# Designing a minibinder against an archaeal SH2 domain-containing protein

This site on an archaeal SH2 domain-containing protein mixes two kinds of chemistry. Leucines, an isoleucine and tyrosines offer surface to bury, but lysines, polar side chains and open backbone lie among them. A binder has to cover the greasy patches without stranding polar groups away from water.

Target sequence: MATELPVAHLESLDPEKTFFVETEDSSFVLHLTKGLFYVRRTTSKDPRYCLVTKINGKNKYKESDLDLYAELSYIHPKLNQEVLGGKIKSVALR

Starting design, a 92-residue minibinder: SLPPMSKRQMKRVIRMLLPEKEAQKVIKSIEDMDDNLTESEMKAVFKKIMSILKKILPDLYKLLKKRFKKYGVELLFEIAKFQSEEDDEEEQ

Computed backbone of the complex, before any changes:
Amino acid sequence: MATELPVAHLESLDPEKTFFVETEDSSFVLHLTKGLFYVRRTTSKDPRYCLVTKINGKNKYKESDLDLYAELSYIHPKLNQEVLGGKIKSVALR
Amino acid sequence: SLPPMSKRQMKRVIRMLLPEKEAQKVIKSIEDMDDNLTESEMKAVFKKIMSILKKILPDLYKLLKKRFKKYGVELLFEIAKFQSEEDDEEEQ
């Protein structure tokens, strides 16, 4: 189940693609633009996006690496350290 | 060409890329700059961020280095879009 952002907010960001991702433990919105994924946990009150640093342990990632059973690494906005996002169980392109 | 980046936009980039303690140091270092940064100033601030990231978050450093080579300062404007918090509120 995807969390929807307001249309006006999405237009101001103008990402190339938006994905809704579910893992074992959480849900995320990912925006792709200029070769970077920006991720936000939909279940958190913290509205901040974080950069995805790796997909499956690789920092030279591409869009197709975002797939079932992949694991994201991103910078936690409160801890300011790299954390694992959990293994992906579903990906939906908006 | 792109409009000049405001100091507010640059502070968003700094907070997006650096842990709070390091981000505040860089933010203090730019307070004396004019409110609108030229491309040269944007690159100088980004180099400061990168020198810190190389030490503390090398995987993020590597990722950003490759993307900046391809996209230049446009990357910084994209990063600034993804932070919405007011700078004054975080200083409290």

All structures and binding outcomes here are computed rather than measured.

At the start, binder M16 in helix 1 lies against target Y38, Y49, C50 and L51. Helix 4 presents D59, L60, L63 and R67 to a surface running from target K54 to G35. Binder E78 in helix 5 meets target K34, and F82 in the following loop rests among target L13, H31, T33, Y38 and Y49. Each variant is made from the incumbent, the best design so far, and compared with it.

(1) When it comes to M16F, predicted binding to the target gets worse. The flexible helix 1 methionine fits against target Y38, Y49, C50 and L51. A rigid ring may be harder to accommodate in this design, but the variant cannot be placed reliably, so its contacts offer no explanation. M16 stays.

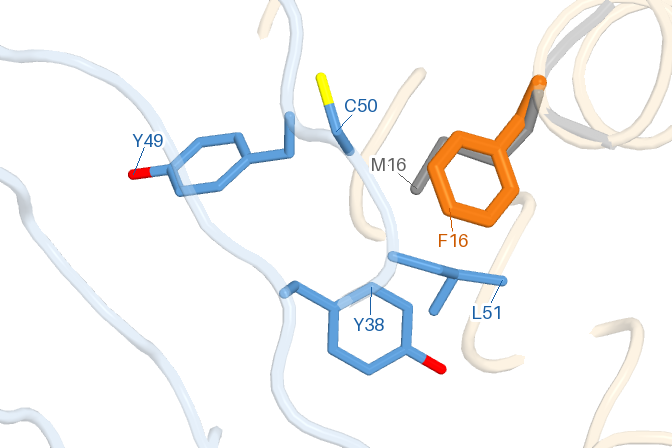
M16F overlaid on the earlier pose, with the old side chain in gray, the new one in orange and target Y38, Y49, C50 and L51 in blue. These views use one predicted model apiece and draw its polar contacts as dashes; the discussion ignores those that don't recur across predictions.

(2) Introducing L64G is predicted to lower binding. Binder L64 only grazes target L36 and L51, and the variant has no dependable binding geometry. Glycine removes the side chain and favors helices poorly, so the cost may lie in the stability of helix 4. The leucine is kept.

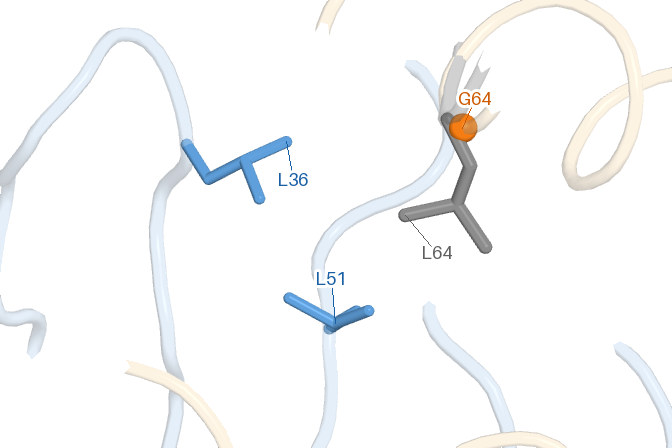
L64G overlaid on the earlier pose, near target L36 and L51.

(3) E78D against the incumbent, in predicted binding: advantage to the variant. In helix 5, the glutamate rests against target K34; the aspartate keeps that contact and adds a salt bridge. Being one methylene shorter probably positions the same charge better for the lysine. E78D is carried forward.

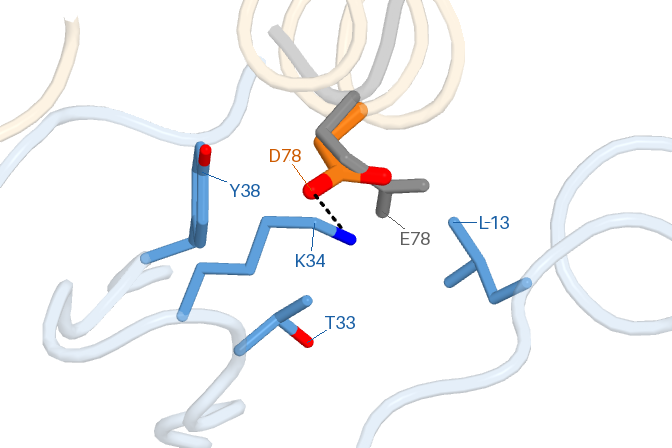
E78D beside target L13, T33, K34 and Y38.

(4) The L63Y variant's predicted binding falls far short of the incumbent's. Binder L63, in helix 4, nestles against target L36 and Y61, while no trustworthy pose emerges with tyrosine. The space may not suit a larger side chain with a polar tip, and the mutation is dropped.

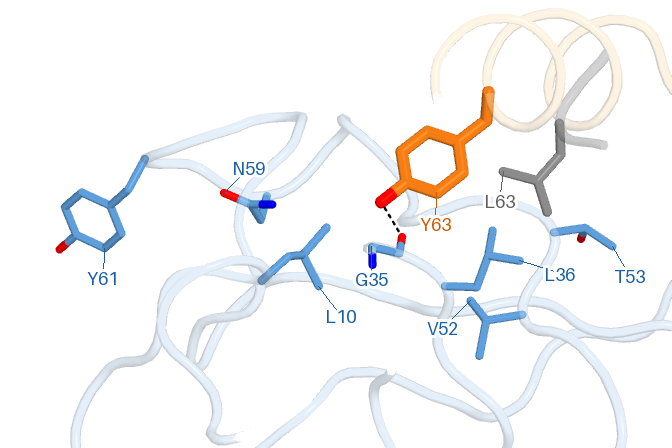
L63Y among target G35, L36, N59 and Y61.

(5) Grafting E22D/D59E/K66Q/E85P onto the incumbent improves its modelled grip on the target. Binder E59 gives up the aspartate's salt bridge to target K54, but lies against target K54 and E82 and hydrogen-bonds to target N59 through both backbone and side chain. Q66 settles against target K60, plausibly because a like charge is gone. P85 gains contact with target L13, whereas position 22 has no lasting contact before or after. Binder R67 also gains a hydrogen bond to the backbone of target Y61. No single mutation can take the credit, and all four are carried forward.

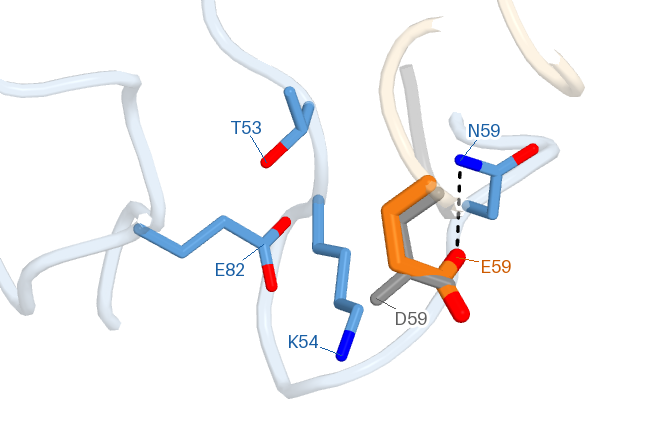
D59E with target T53, K54, N59 and E82.

(6) With R67L, predicted binding gets much worse. Leucine still touches target G35 and L36 from helix 4, but cannot donate the arginine's hydrogen bonds to the backbone of target G35 and Y61. The binder shifts, bringing its L64 and I79 onto target L36 while other contacts lapse. The new greasy contacts apparently cannot replace directional bonds, and R67 stays.

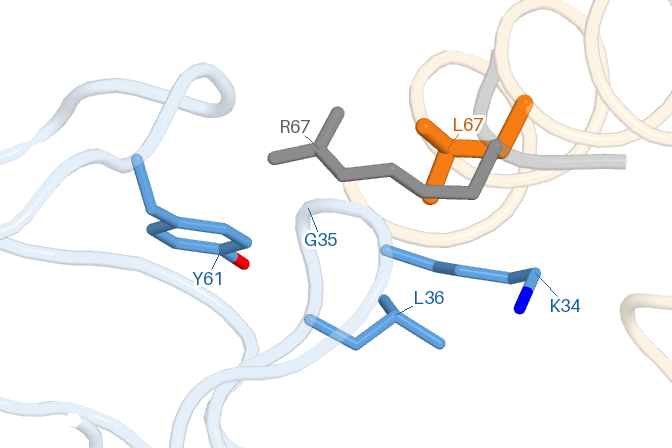
R67L beside target K34, G35, L36 and Y61.

(7) Introducing L63R is expected to weaken binding. The arginine hydrogen-bonds to the backbone of target G35 but abandons the leucine's contacts with target L36 and Y61. The binder moves, and its E59 loses both bonds to target N59. Together with L63Y, this suggests a preference for a compact nonpolar side chain. L63 is retained.

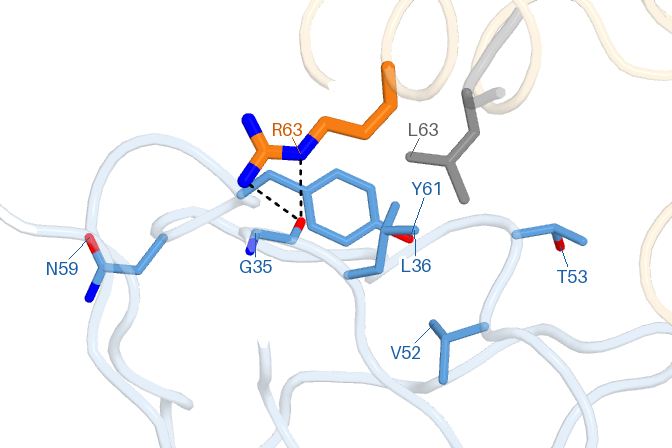
L63R among target G35, L36, N59 and Y61.

(8) L60V/L75E/E86K/D87F against the incumbent, in predicted binding: a large advantage to the incumbent. Binder L60 covers target L51 and T53, and L75 covers target L36. In the tail, E86 only brushes target H9 and D87 has no stable partner. Shrinking one leucine and replacing the other with a charge could spoil hydrophobic packing, but the variant's placement is uncertain and the four effects cannot be separated. None is kept.

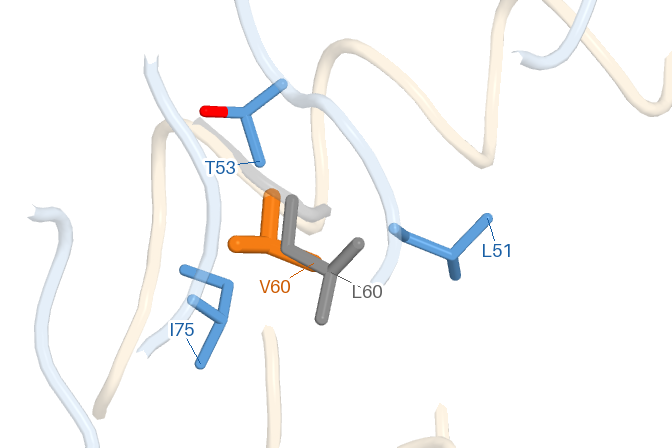
L60V overlaid on the earlier pose, near target L51, T53 and I75.

(9) The M16W variant's computed binding greatly underperforms the incumbent's. Tryptophan retains contact with target Y49 and C50, reaches L51 and hydrogen-bonds to the Y49 backbone, but leaves target Y38. Elsewhere, binder R67 loses its bond to target Y61, and binder L75 lifts off target L36. The bulky indole may be fitting at the expense of the wider interface, and it is not adopted.

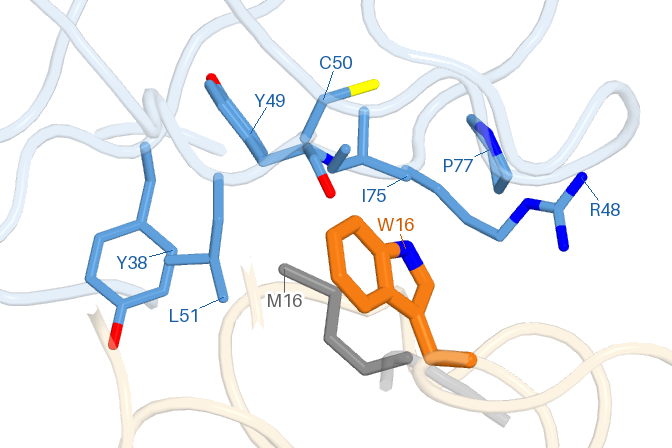
M16W with target Y38, Y49, C50 and L51.

(10) Grafting the reversion D78E onto the incumbent sharply loosens its predicted grip. Glutamate still touches target K34 and finds a hydrogen bond to target T33, but the salt bridge disappears. So does the backbone hydrogen bond between binder F82 and target Y49. As in variant 3, the length of the acid seems to matter, and D78 stays.

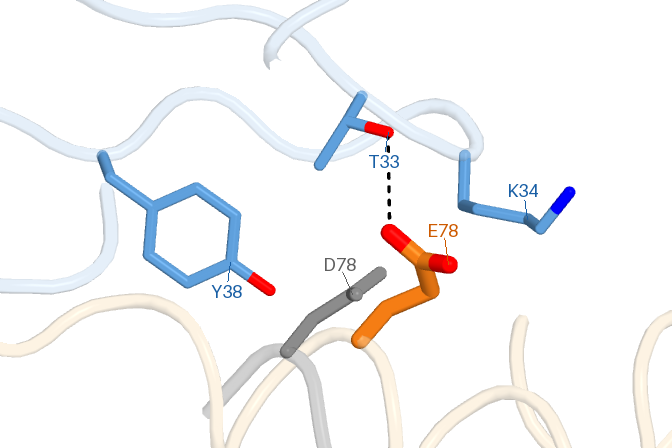
D78E beside target T33, K34 and Y38.

(11) When it comes to E59D/Q66K/D78E/P85E, predicted binding gets much worse. These mutations restore the starting sequence apart from D22, and the pose shifts. Binder D59 regains its salt bridge to target K54, but loses the bonds to target N59 and sits near the like charge of target E82. The bridge to target K34 and the proline's contact with target L13 also go, and binder K66 hardly reaches target K60. D78E is costly even alone, so the share of the others is unclear. The incumbent stands.

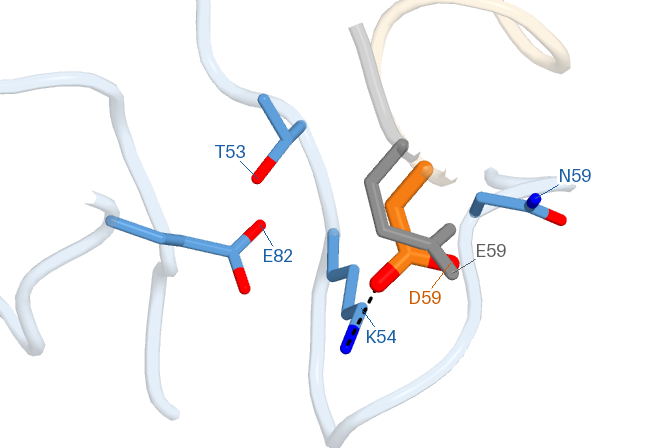
E59D with target T53, K54, N59 and E82.

(12) Introducing F82L is predicted to lower binding greatly. From this loop position, leucine still reaches target L13, Y38 and Y49, but loses target H31 and the backbone-to-backbone bond with Y49. Binder M16 also parts from target Y38. The broad aromatic ring probably fills this tyrosine-lined patch better, and F82 is kept.

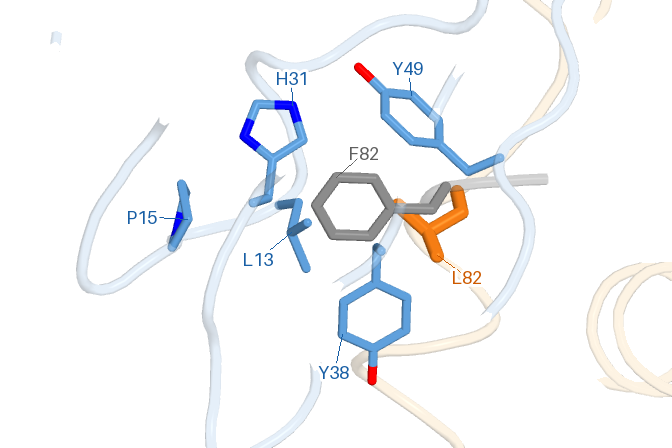
F82L among target L13, H31, Y38 and Y49.

(13) L57F/E59Y/L60V/D87N against the incumbent, in computed binding: the incumbent leads by a wide margin. Binder F57 touches target I75 as leucine did, and N87 merely skims target P47. Y59 hydrogen-bonds to target E82 but forfeits both bonds to target N59, while the shorter V60 keeps target T53 and loses L51. Those losses in helix 4 are plausible causes, though neither is isolated here. All four mutations are discarded.

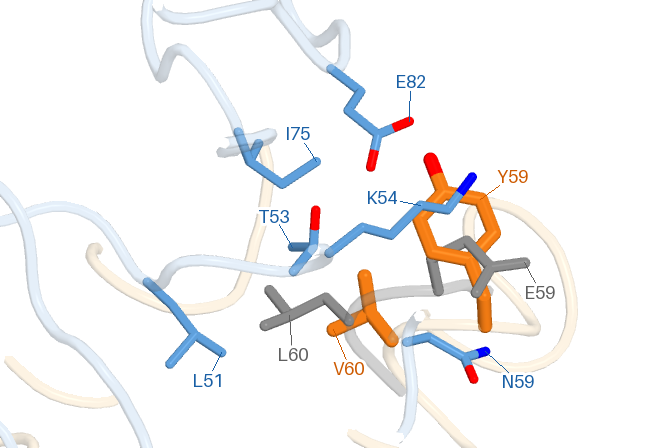
E59Y/L60V with target L51, T53, K54, N59 and E82.

(14) The R15Y/L63Y/E74D/I79T variant's predicted binding trails far behind the incumbent's. Binder R15, E74 and I79 make only glancing contact with target R48, K34 and Y38 respectively, and the variant has no reliable pose. L63Y, which replaces the leucine against target L36 and Y61, is damaging alone and may be explanation enough. The set is dropped.

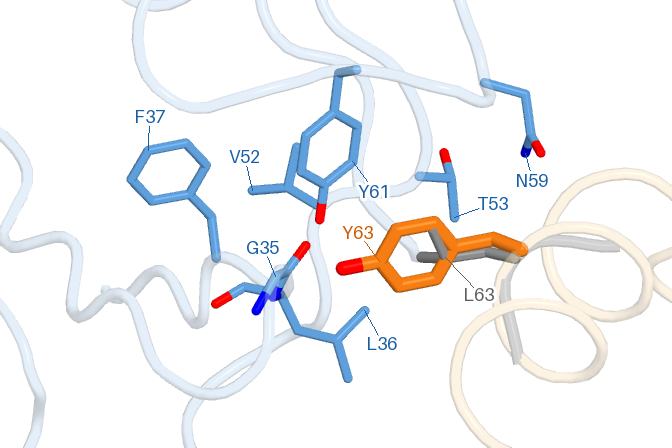
L63Y overlaid on the earlier pose, near target G35, L36, N59 and Y61.

(15) Grafting L57N/R67K/D78E/F82Q onto the incumbent greatly loosens its modelled grip. Polar amides replace the hydrophobic groups that cover target I75 and the patch around target Y38 and Y49. Lysine and glutamate conserve charge, but change the side chains that bond to the target's backbone and its K34. The new contacts cannot be established with confidence, and several losses may add together. Nothing is carried forward.

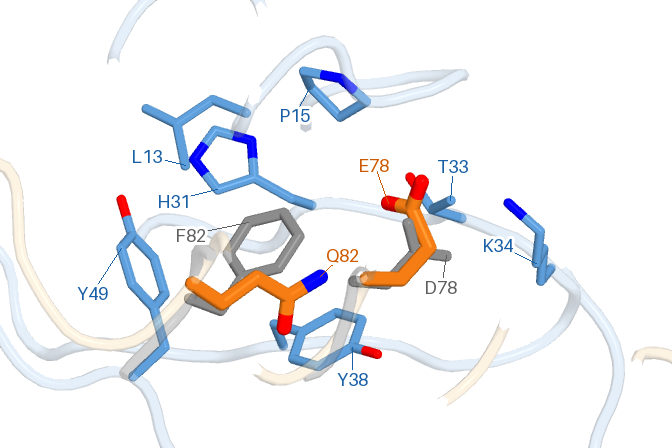
F82Q/D78E overlaid on the earlier pose, near target L13, H31, K34, Y38 and Y49.

(16) With E59M, expected binding gets much worse. Methionine keeps the backbone bond to target N59 and touches target T53 and E82, but gives up the side-chain bond to N59 and the contact with target K54. Binder L63 gains a backbone bond to target N59, while F82 loses its own to target Y49. This polar edge seems to suit glutamate's reach and hydrogen bonding, and E59 stays.

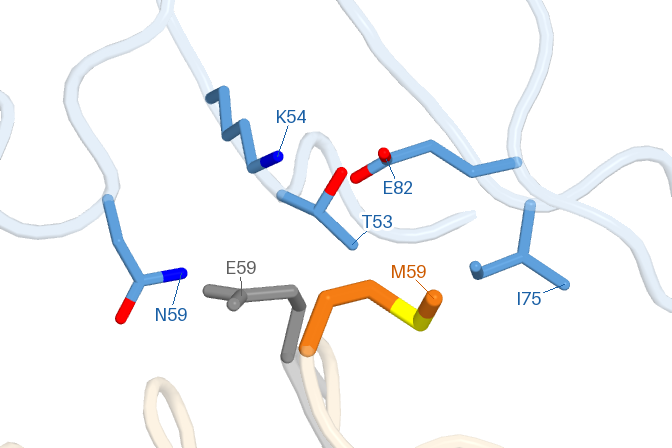
E59M with target T53, K54, N59 and E82.

(17) Introducing I79W is predicted to reduce binding steeply. The helix 5 isoleucine scarcely meets target Y38, whereas tryptophan presses on target L36 and Y38 and hydrogen-bonds to the latter. However, binder M16 loses target Y49 and C50, and binder E59 loses target E82. The large ring may prop the surfaces apart, so that a local gain costs more elsewhere. I79 is retained.

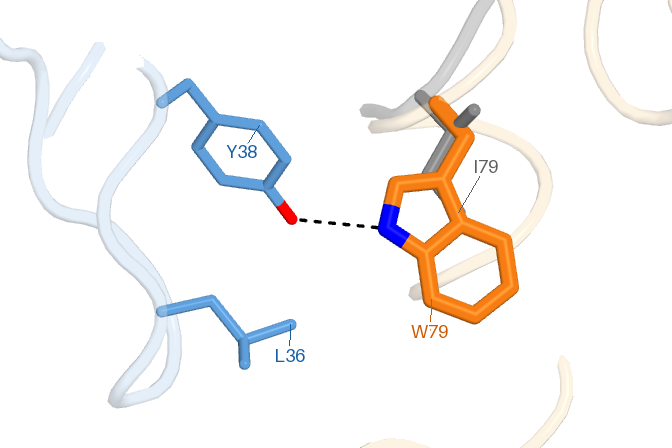
I79W beside target L36 and Y38.

(18) M16F against the incumbent, in predicted binding: advantage to the variant. Phenylalanine holds target Y38, Y49 and C50 and adds L51, whereas tryptophan reaches L51 but gives up Y38. Binder L63 gains a backbone bond to target N59, although F82 loses target H31 and its bond to Y49. The same mutation is unfavorable in variant 1, so its value appears to depend on the mutations adopted since; the contacts do not show which. M16F is kept.

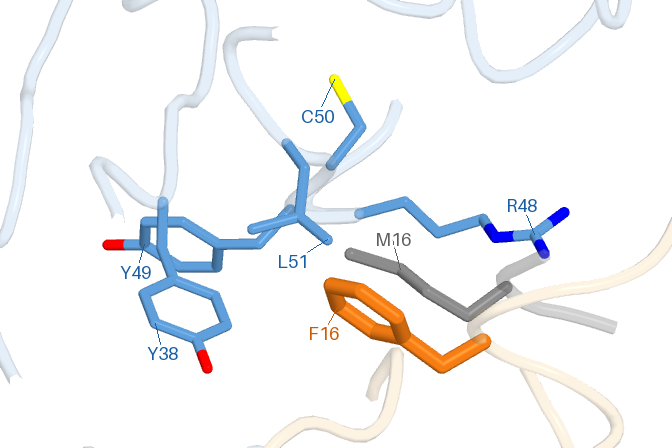
M16F with target Y38, R48, Y49, C50 and L51.

The best design overall is variant 18, which carries M16F/E22D/D59E/K66Q/E78D/E85P. Its predicted binding is far better than that of the starting design, and its interface is modelled with confidence.

Final sequence: SLPPMSKRQMKRVIRFLLPEKDAQKVIKSIEDMDDNLTESEMKAVFKKIMSILKKILPELYKLLKQRFKKYGVELLFDIAKFQSPEDDEEEQ

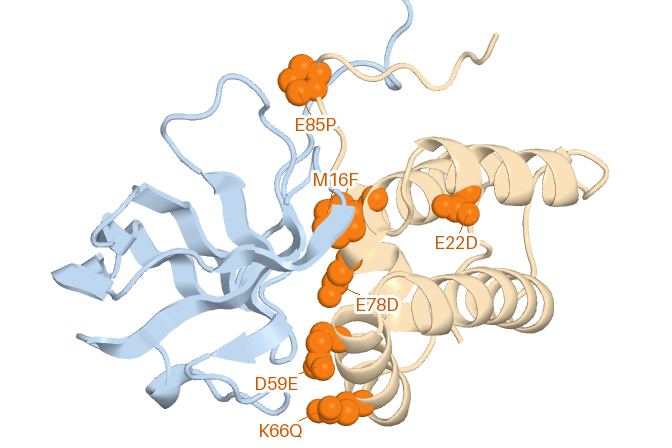
The whole final complex, with the target in pale blue, the binder in pale orange and side chains that differ from the start as orange spheres.

Against this target, the predictions favor closely sized hydrophobic side chains. Binder position 82 does best with phenylalanine against target L13, Y38 and Y49. Position 16 takes methionine or, in the final background, preferably phenylalanine over target Y38, Y49, C50 and L51. Position 63 favors leucine against target L36 and Y61. Binder leucines 57, 60 and 75 extend the packing, though they are only changed alongside other residues.

Around these, the predictions favor polar groups with a suitable reach: aspartate at 78 for target K34, arginine at 67 for the backbone of target G35 and Y61, and glutamate at 59 for target N59. Binder Q66 and P85 add contacts whose separate worth is untested. The predictions disfavor tryptophan at 16 or 79, tyrosine or arginine at 63, glycine at 64, the longer acid at 78, leucine at 82, and nonpolar replacements at 59 or 67. A new contact is best judged by what happens to the rest of the interface when it forms.